The binder covers a mixed surface on a bacterial NUDIX hydrolase: strands bearing lysines and small residues, flanked by short helices and loops with exposed aromatic side chains. It starts as a 66-residue minibinder with three helices.

Target sequence: MARMSAGILLYRRRGTEVEVLLVHPGGPFWRNKDAGSWQIPKGLIEPGEEPSAAARREVEEELGIRLTGELHRLGQLKQAGGKLVEAFASEQQVDIEAIASNRFDLEWPPRSGKIGSFPEIDEARWFALSSALPSMLASQRPLLDRLADYLRSGDDSRSRLER

Starting binder sequence: MREEFEKILEKYFEYMKKSGLEEEAEEMRAAFGSFPSDEKKYRKRADAMLDSIELILAEHGLEPLD

Here is the predicted structure of the unmutated complex.
């Protein structure tokens, strides 16, 4: 079984500012966590699935939305446990009020025999690119610079001297 | 395979215990014992637990293993 996920750093432009969409994981371990707890929406890649297809599928399912934009690869991240995440960027407006999360079951409290039902994502929020860093899971923080580089390169995308 | 995730999680639980996070490790170990038998759902829960471990380590200034 591959330990690979794919995810999308969704962004939008607000005047001269760029905002990124991050999600807060649901469940009792995350309930009282804020700083360092926010992540890009992502999910596991299925066997034989292309990373960009997995990213689109998982993010659409996780947020209950339809993605219409192109995906640009931001590269791979290494997270705890040797987990690899293929990250993409996509410009997309998302109505955070319309997000509908899948749920999961977990015995909670531990060893109680009680099964709770929790959302996989309990909140989605737009963060200013300039201030998102402390909210993000540490291993994912490099994505902010990669997005900034991508956006700057797009602004300077006139062909390098072909002549 | 479930066995691979179990080995990784146990390694992290031991690291947490040796690093002064015994209560956190025991809580996570107990919760891990309640993970579903369905392979796909199990993989999602195990993956999410690794994210939780990463956050706890970062909160305490600890580097992840490997």
């Amino acid at each position: 079984m591959a330990r690979m996920s794919a995810g999308i750093l969704l962004y939008r432009r607000r005047g001269t500012e760029v905002e990124v969409l991050l999600v807060h994981p649901g469940g009792p371990f995350w309930r009282n966590k804020d700083a360092g707890s926010w992540q890009i929406p992502k999910g596991l890649i299925e066997p034989g699935e292309e990373p960009s297809a997995a990213a689109r599928r998982e993010v659409e399912e996780e947020l209950g939305i339809r993605l219409t934009g192109e995906l640009h690869r931001l590269g791979q991240l290494k997270q705890a446990g040797g987990k690899l995440v293929e990250a993409f960027a996509s410009e997309q407006q998302v109505d955070i009020e319309a997000i509908a999360s899948n749920r999961f079951d977990l015995e909670w409290p531990p060893r109680s025999g009680k099964i709770g039902s929790f959302p996989e994502i309990d909140e989605a929020r737009w963060f200013a690119l300039s201030s998102a860093l402390p909210s993000m899971l540490a291993s994912q923080r490099p994505l902010l610079d990669r997005l900034a580089d991508y956006l700057r390169s797009g602004d300077d995308s006139r062909s390098r001297l072909e002549r | 395979m479930r066995e691979e995730f179990e080995k990784i999680l146990e390694k992290y639980f031991e690291y947490m215990k040796k690093s002064g996070l015994e209560e956190e490790a025991e809580e996570m170990r107990a919760a891990f014992g309640s993970f579903p038998s369905d392979e796909k759902k199990y993989r999602k829960r195990a993956d999410a637990m690794l994210d939780s471990i990463e956050l706890i380590l970062a909160e305490h200034g600890l580097e992840p293993l490997d």

All structures and outcomes here are computed, so each verdict reflects a modelled interface and no laboratory measurement. Each candidate makes replacements in the parent, the best binder so far, and is compared with it.

## Candidate 1: D51S, L55T

D51S with L55T is predicted to bind much more weakly. In the binder's third helix, Asp51 forms salt bridges with target Lys42 and Lys83 and a hydrogen bond with Gln79, all of which serine loses. Leu55 lies against target Trp30, Lys33, Gly36 and Ser37, while threonine keeps the Trp30 packing and hydrogen-bonds to the Gly36 backbone. Either loss, charge or nonpolar bulk, could matter.

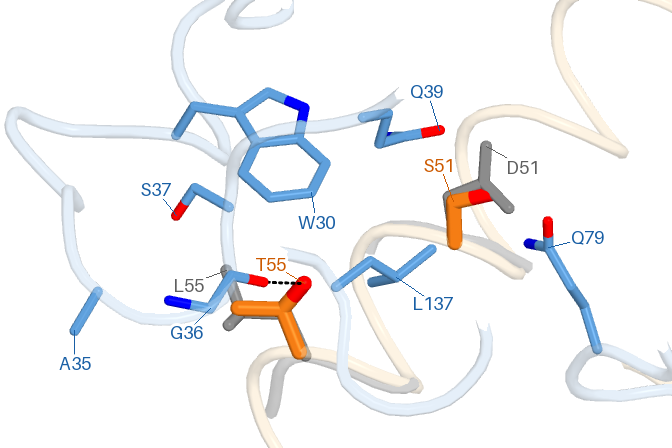
L55T and D51S near target Trp30, Gly36 and Gln79, with old side chains gray, new ones orange and target residues blue. In every panel, a dashed line is a polar contact in that particular model; the text goes by what most predictions agree on, which may be fewer bonds.

## Candidate 2: R43A, D51L

R43A with D51L ranks far worse. Leu51 packs against target Trp30 and Leu137 but offers the two lysines no counter-charge, a likely cost. Nearby in the third helix, Ala43 gives up most of arginine's contact with target Leu44.

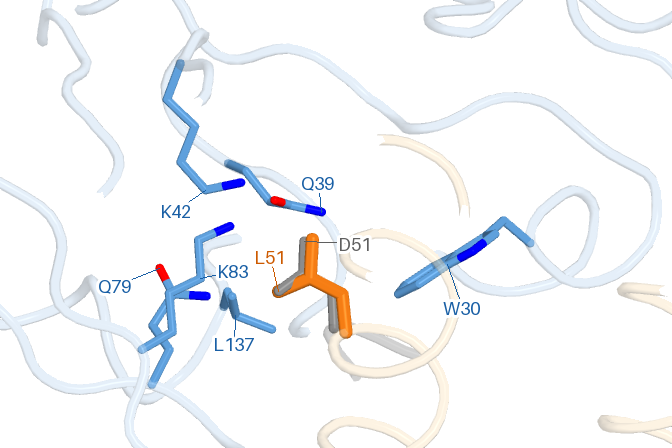
D51L with target Trp30, Lys42, Lys83 and Leu137.

## Candidate 3: R45P, A48W, E54I

Together, R45P, A48W and E54I are predicted to be strongly deleterious. Trp48 gains broad contact, including target Phe29, Trp30 and Phe104, where alanine had nothing steady. However, Ile54 loses glutamate's hydrogen bonds to target Ser139 and the Ala80 backbone. Pro45 largely leaves target Phe104 and may strain the third helix, since proline lacks a backbone NH.

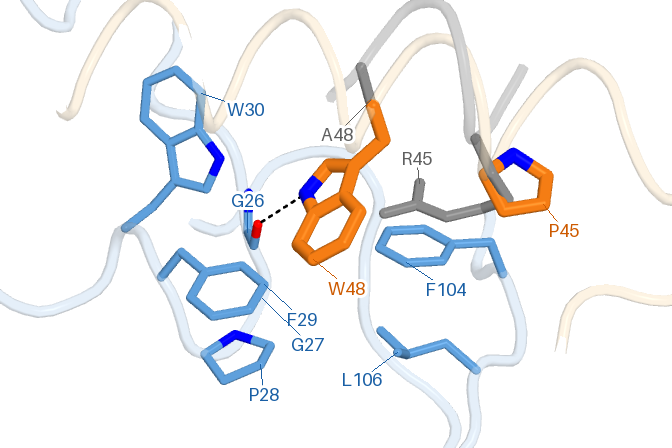
A48W and R45P with target Phe29, Trp30, Phe104 and Leu106.

## Candidate 4: S34L

S34L is predicted to diminish binding. In the second helix, Ser34 only grazes target Leu106 and Glu107. Leucine packs against Glu107, while binder Ala30 loses contact with target Arg111. A nonpolar group may be a poor neighbour for the glutamate.

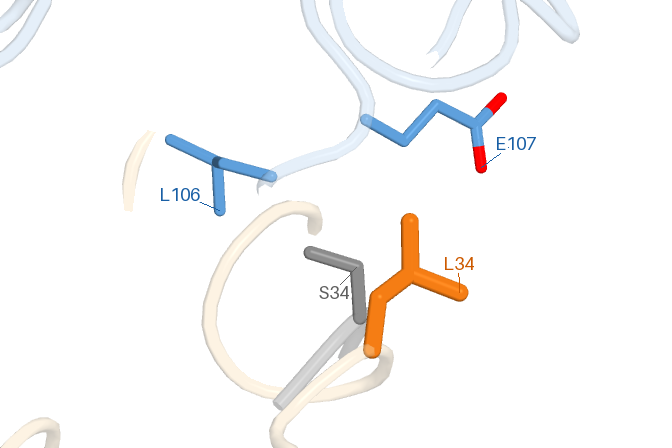
S34L beside target Leu106 and Glu107.

## Candidate 5: A31V, R45I, D51N

The combination of A31V, R45I and D51N ranks far worse. Val31 extends alanine's contact with target Phe29 to Leu106, Trp108 and Pro110, and Ile45 retains target Phe104. Asn51 hydrogen-bonds to target Gln39 and Gln79 but loses both salt bridges. Asparagine is nearly aspartate's shape, so charge is a plausible cause, though it is not tested alone.

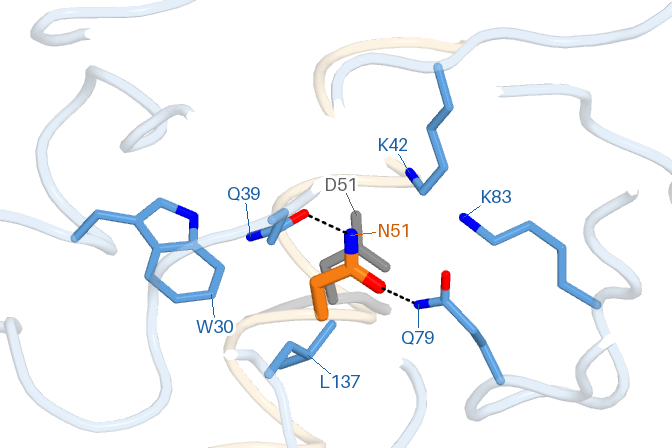
D51N among target Gln39, Lys42, Gln79 and Lys83.

## Candidate 6: L55F, I56Y

L55F with I56Y is predicted to bind more tightly. Phe55 keeps leucine's contacts with target Trp30, Lys33, Gly36 and Ser37 and adds Phe29. Tyr56 rests on target Phe29 and Lys33, where isoleucine had no lasting contact. Rings plausibly suit this patch of aromatic faces and lysine methylenes. Both replacements enter the parent.

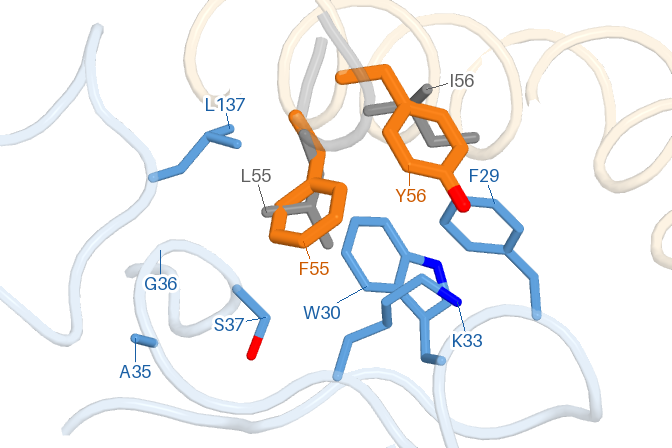
L55F and I56Y with target Phe29, Trp30 and Lys33.

## Candidate 7: E4H, A31L, E54D

E4H, A31L and E54D are predicted to be neutral together. His4, in the first helix, gains a hydrogen bond to target Arg3, and Leu31 trades target Pro28 and Phe29 for Trp108. The shorter Asp54 loses Leu137 packing and some hydrogen bonds but keeps those to target Ser139 and the Ala80 backbone, which may be enough. The parent stays.

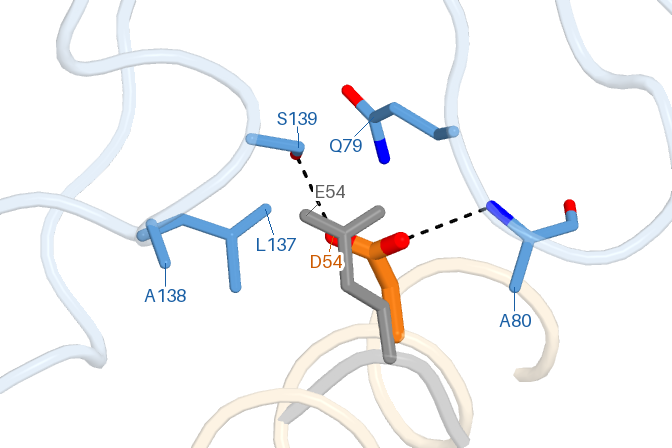
E54D with target Gln79, Ala80, Leu137 and Ser139.

## Candidate 8: I8M

I8M is predicted to boost binding. Ile8, in the first helix, only brushes target Arg3 and Gly81, whereas methionine settles against Gly81. Glycine leaves its backbone exposed, and the longer, flexible side chain probably reaches it better. Met8 is carried forward.

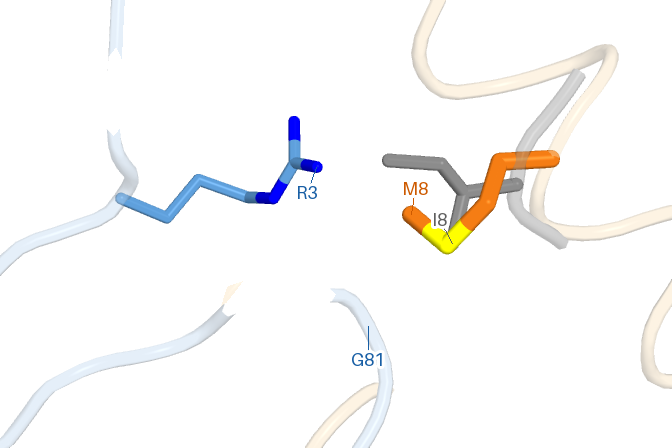
I8M next to target Arg3 and Gly81.

## Candidate 9: M1S

M1S ranks about level with the parent. Neither side chain at the binder's N-terminus holds a contact with the target, and the shifts elsewhere have no evident net effect. Met1 stays.

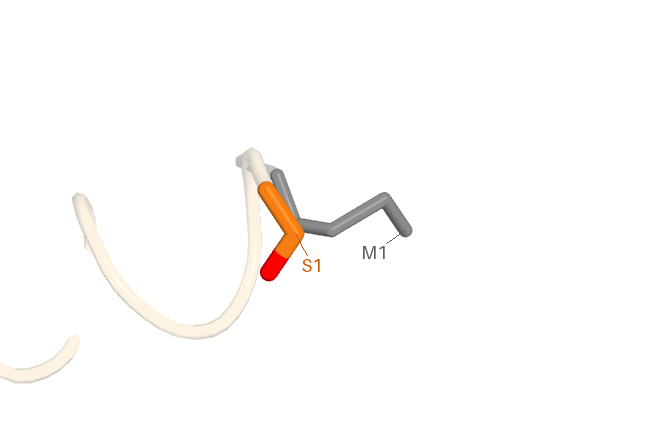
M1S, with no target residue close enough to draw.

## Candidate 10: S52F, E54N

S52F with E54N is predicted to be deleterious. Phe52 widens serine's contact with target Phe29 to Trp30 and Lys33. Asn54 still hydrogen-bonds to target Ser139 but loses the Ala80 backbone bond and the Leu137 packing. An amide may suit this site less than a carboxylate, or the added ring may crowd its neighbours.

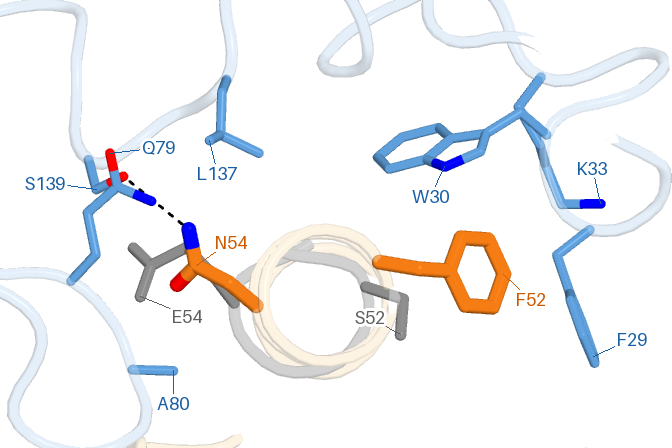
E54N and S52F with target Phe29, Trp30, Ala80 and Ser139.

## Candidate 11: M8T, G33E, D47S

M8T, G33E and D47S together are predicted to be beneficial. Thr8 keeps the contact with target Gly81 and adds packing and a hydrogen bond with Arg3. In the second helix, Glu33 forms a salt bridge with target Arg111, where glycine offered almost no contact. Ser47 gives up aspartate's salt bridges to target Lys42 and Lys83 but hydrogen-bonds to Lys83 and stays against Leu44. Charge at 47 thus seems dispensable here, with Asp51 still serving both lysines. All three join the parent, their separate contributions unknown.

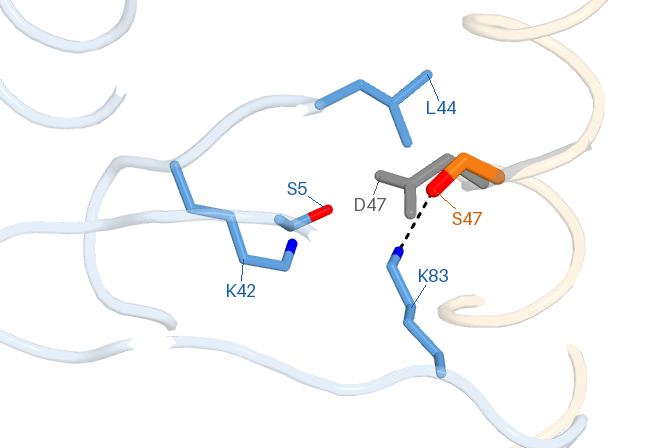
D47S with target Ser5, Lys42, Leu44 and Lys83.

## Candidate 12: M28Q, D51E

M28Q with D51E is predicted to bind more weakly. Glu51 preserves both lysine salt bridges, but its hydrogen bond moves from target Gln79 to Gln39. In the second helix, polar Gln28 mostly loses methionine's packing on target Phe29. Either the longer acid or the lost nonpolar cover could be responsible.

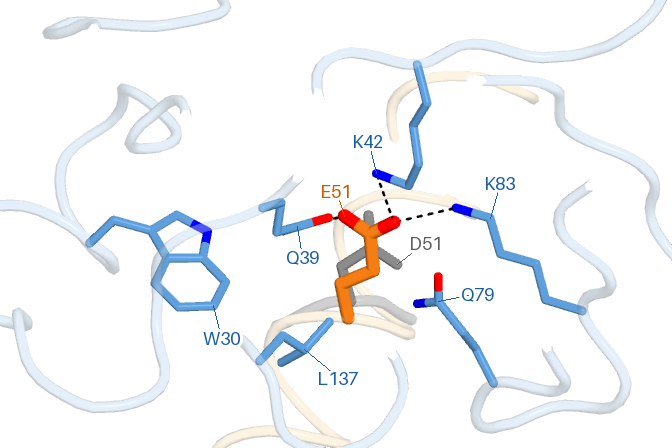
D51E among target Gln39, Lys42, Gln79 and Lys83.

## Candidate 13: E27Q, A31M, F55Y

E27Q, A31M and F55Y rank worse as a set. Gln27 withdraws from target Trp108 and Pro110, and Met31 exchanges target Phe29 for Trp108. Tyr55 keeps phenylalanine's contacts and adds Phe29, while binder Ser52 loses its hydrogen bond to target Trp30. The cost may lie in the second helix or with the new hydroxyl.

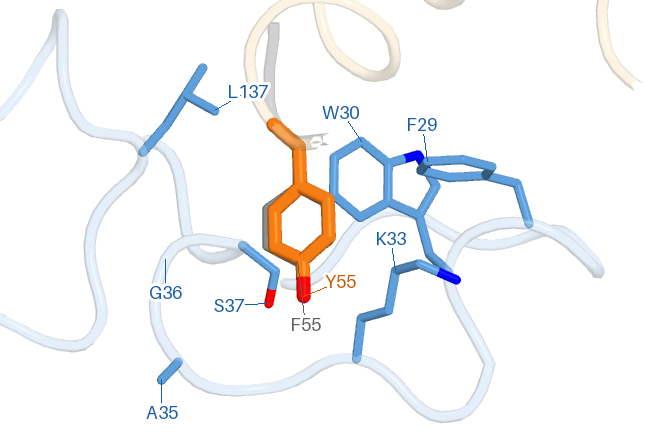
F55Y with target Phe29, Trp30, Lys33, Gly36 and Ser37.

## Candidate 14: Y12W, A30H

Y12W with A30H is predicted to diminish binding. In the first helix, Trp12 packs on target Ala80 and Gly81 but loses tyrosine's hydrogen bond to the Gly81 backbone. His30 keeps alanine's contacts with target Pro110 and Arg111 and bonds to the Arg111 backbone, yet binder Glu33 loses its salt bridge to that arginine. The lost polar contacts may outweigh the gains.

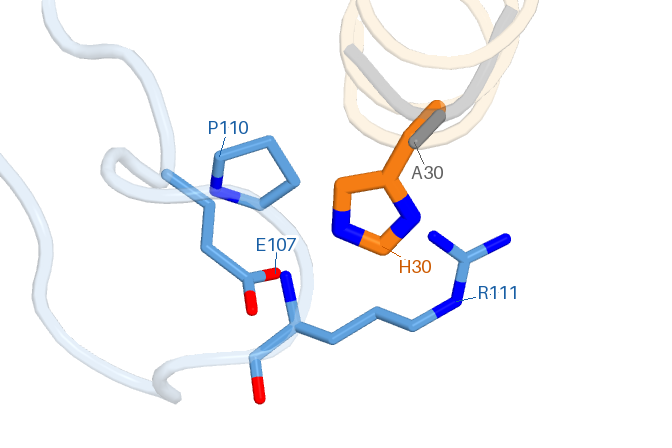
A30H beside target Glu107, Pro110 and Arg111.

## Candidate 15: F5M, K44R

F5M with K44R is predicted to be neutral. Met5 lies against target Arg3 as phenylalanine does. Lys44 has little contact, while arginine reaches target Glu58 for a salt bridge but also approaches target Arg57, so attraction and repulsion may cancel. Neither replacement is kept.

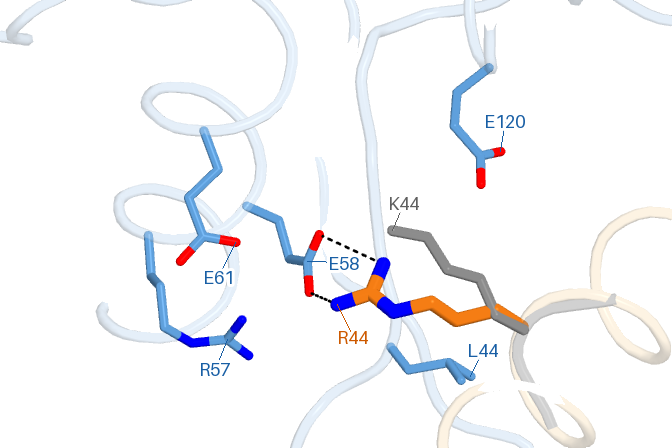
K44R near target Arg57, Glu58 and Glu120.

## Candidate 16: Y56N

Y56N ranks about the same as the parent. Asparagine loses tyrosine's packing on target Phe29 and Lys33 and its hydrogen bond to the Phe29 backbone, so the contacts alone do not explain the result. It hints that Phe55 supplies more of the gain in candidate 6, though the background has since changed. Tyr56 stays.

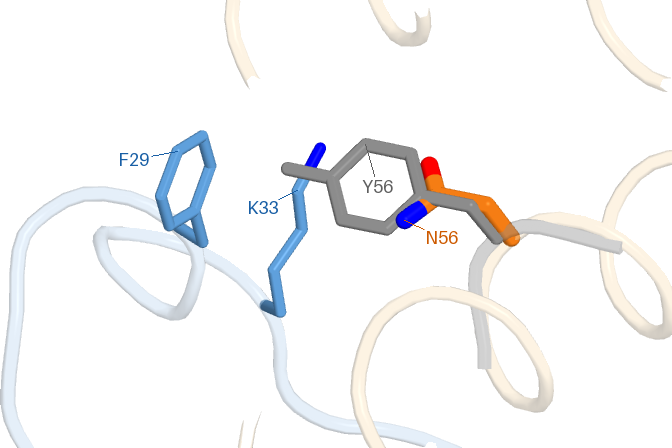
Y56N near target Phe29 and Lys33.

## What the target wants

The best design is candidate 11, which carries I8T, G33E, D47S, L55F and I56Y relative to the start. It ranks far better than the starting binder, with a confidently predicted interface.

Final binder sequence: MREEFEKTLEKYFEYMKKSGLEEEAEEMRAAFESFPSDEKKYRKRASAMLDSIEFYLAEHGLEPLD

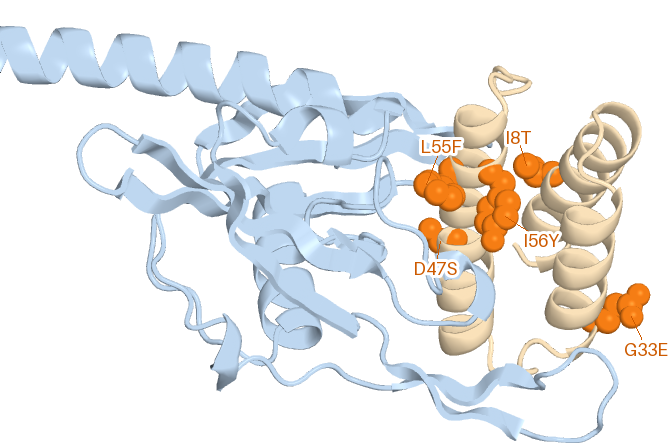
The final complex, with the target pale blue, the binder pale orange and side chains that differ from the start as orange spheres.

The predictions favor a third helix that combines two acids with an aromatic ring. Asp51 pairs with target Lys42 and Lys83, and every candidate replacing it ranks worse, though always alongside other replacements. Position 54 appears to need a carboxylate for target Ser139 and the Ala80 backbone, while Phe55 covers target Trp30 and its neighbours. Serine serves at 47, and 56 is permissive.

Around that core, the models favor Tyr12 bonded to the target Gly81 backbone, threonine or methionine at 8 against the same glycine, Met28 on target Phe29, and Glu33 facing target Arg111, although only Met8 is tested alone.

They argue against removing the charge at 51 or 54, placing leucine at 34, and adding bulk at the expense of existing hydrogen bonds and salt bridges.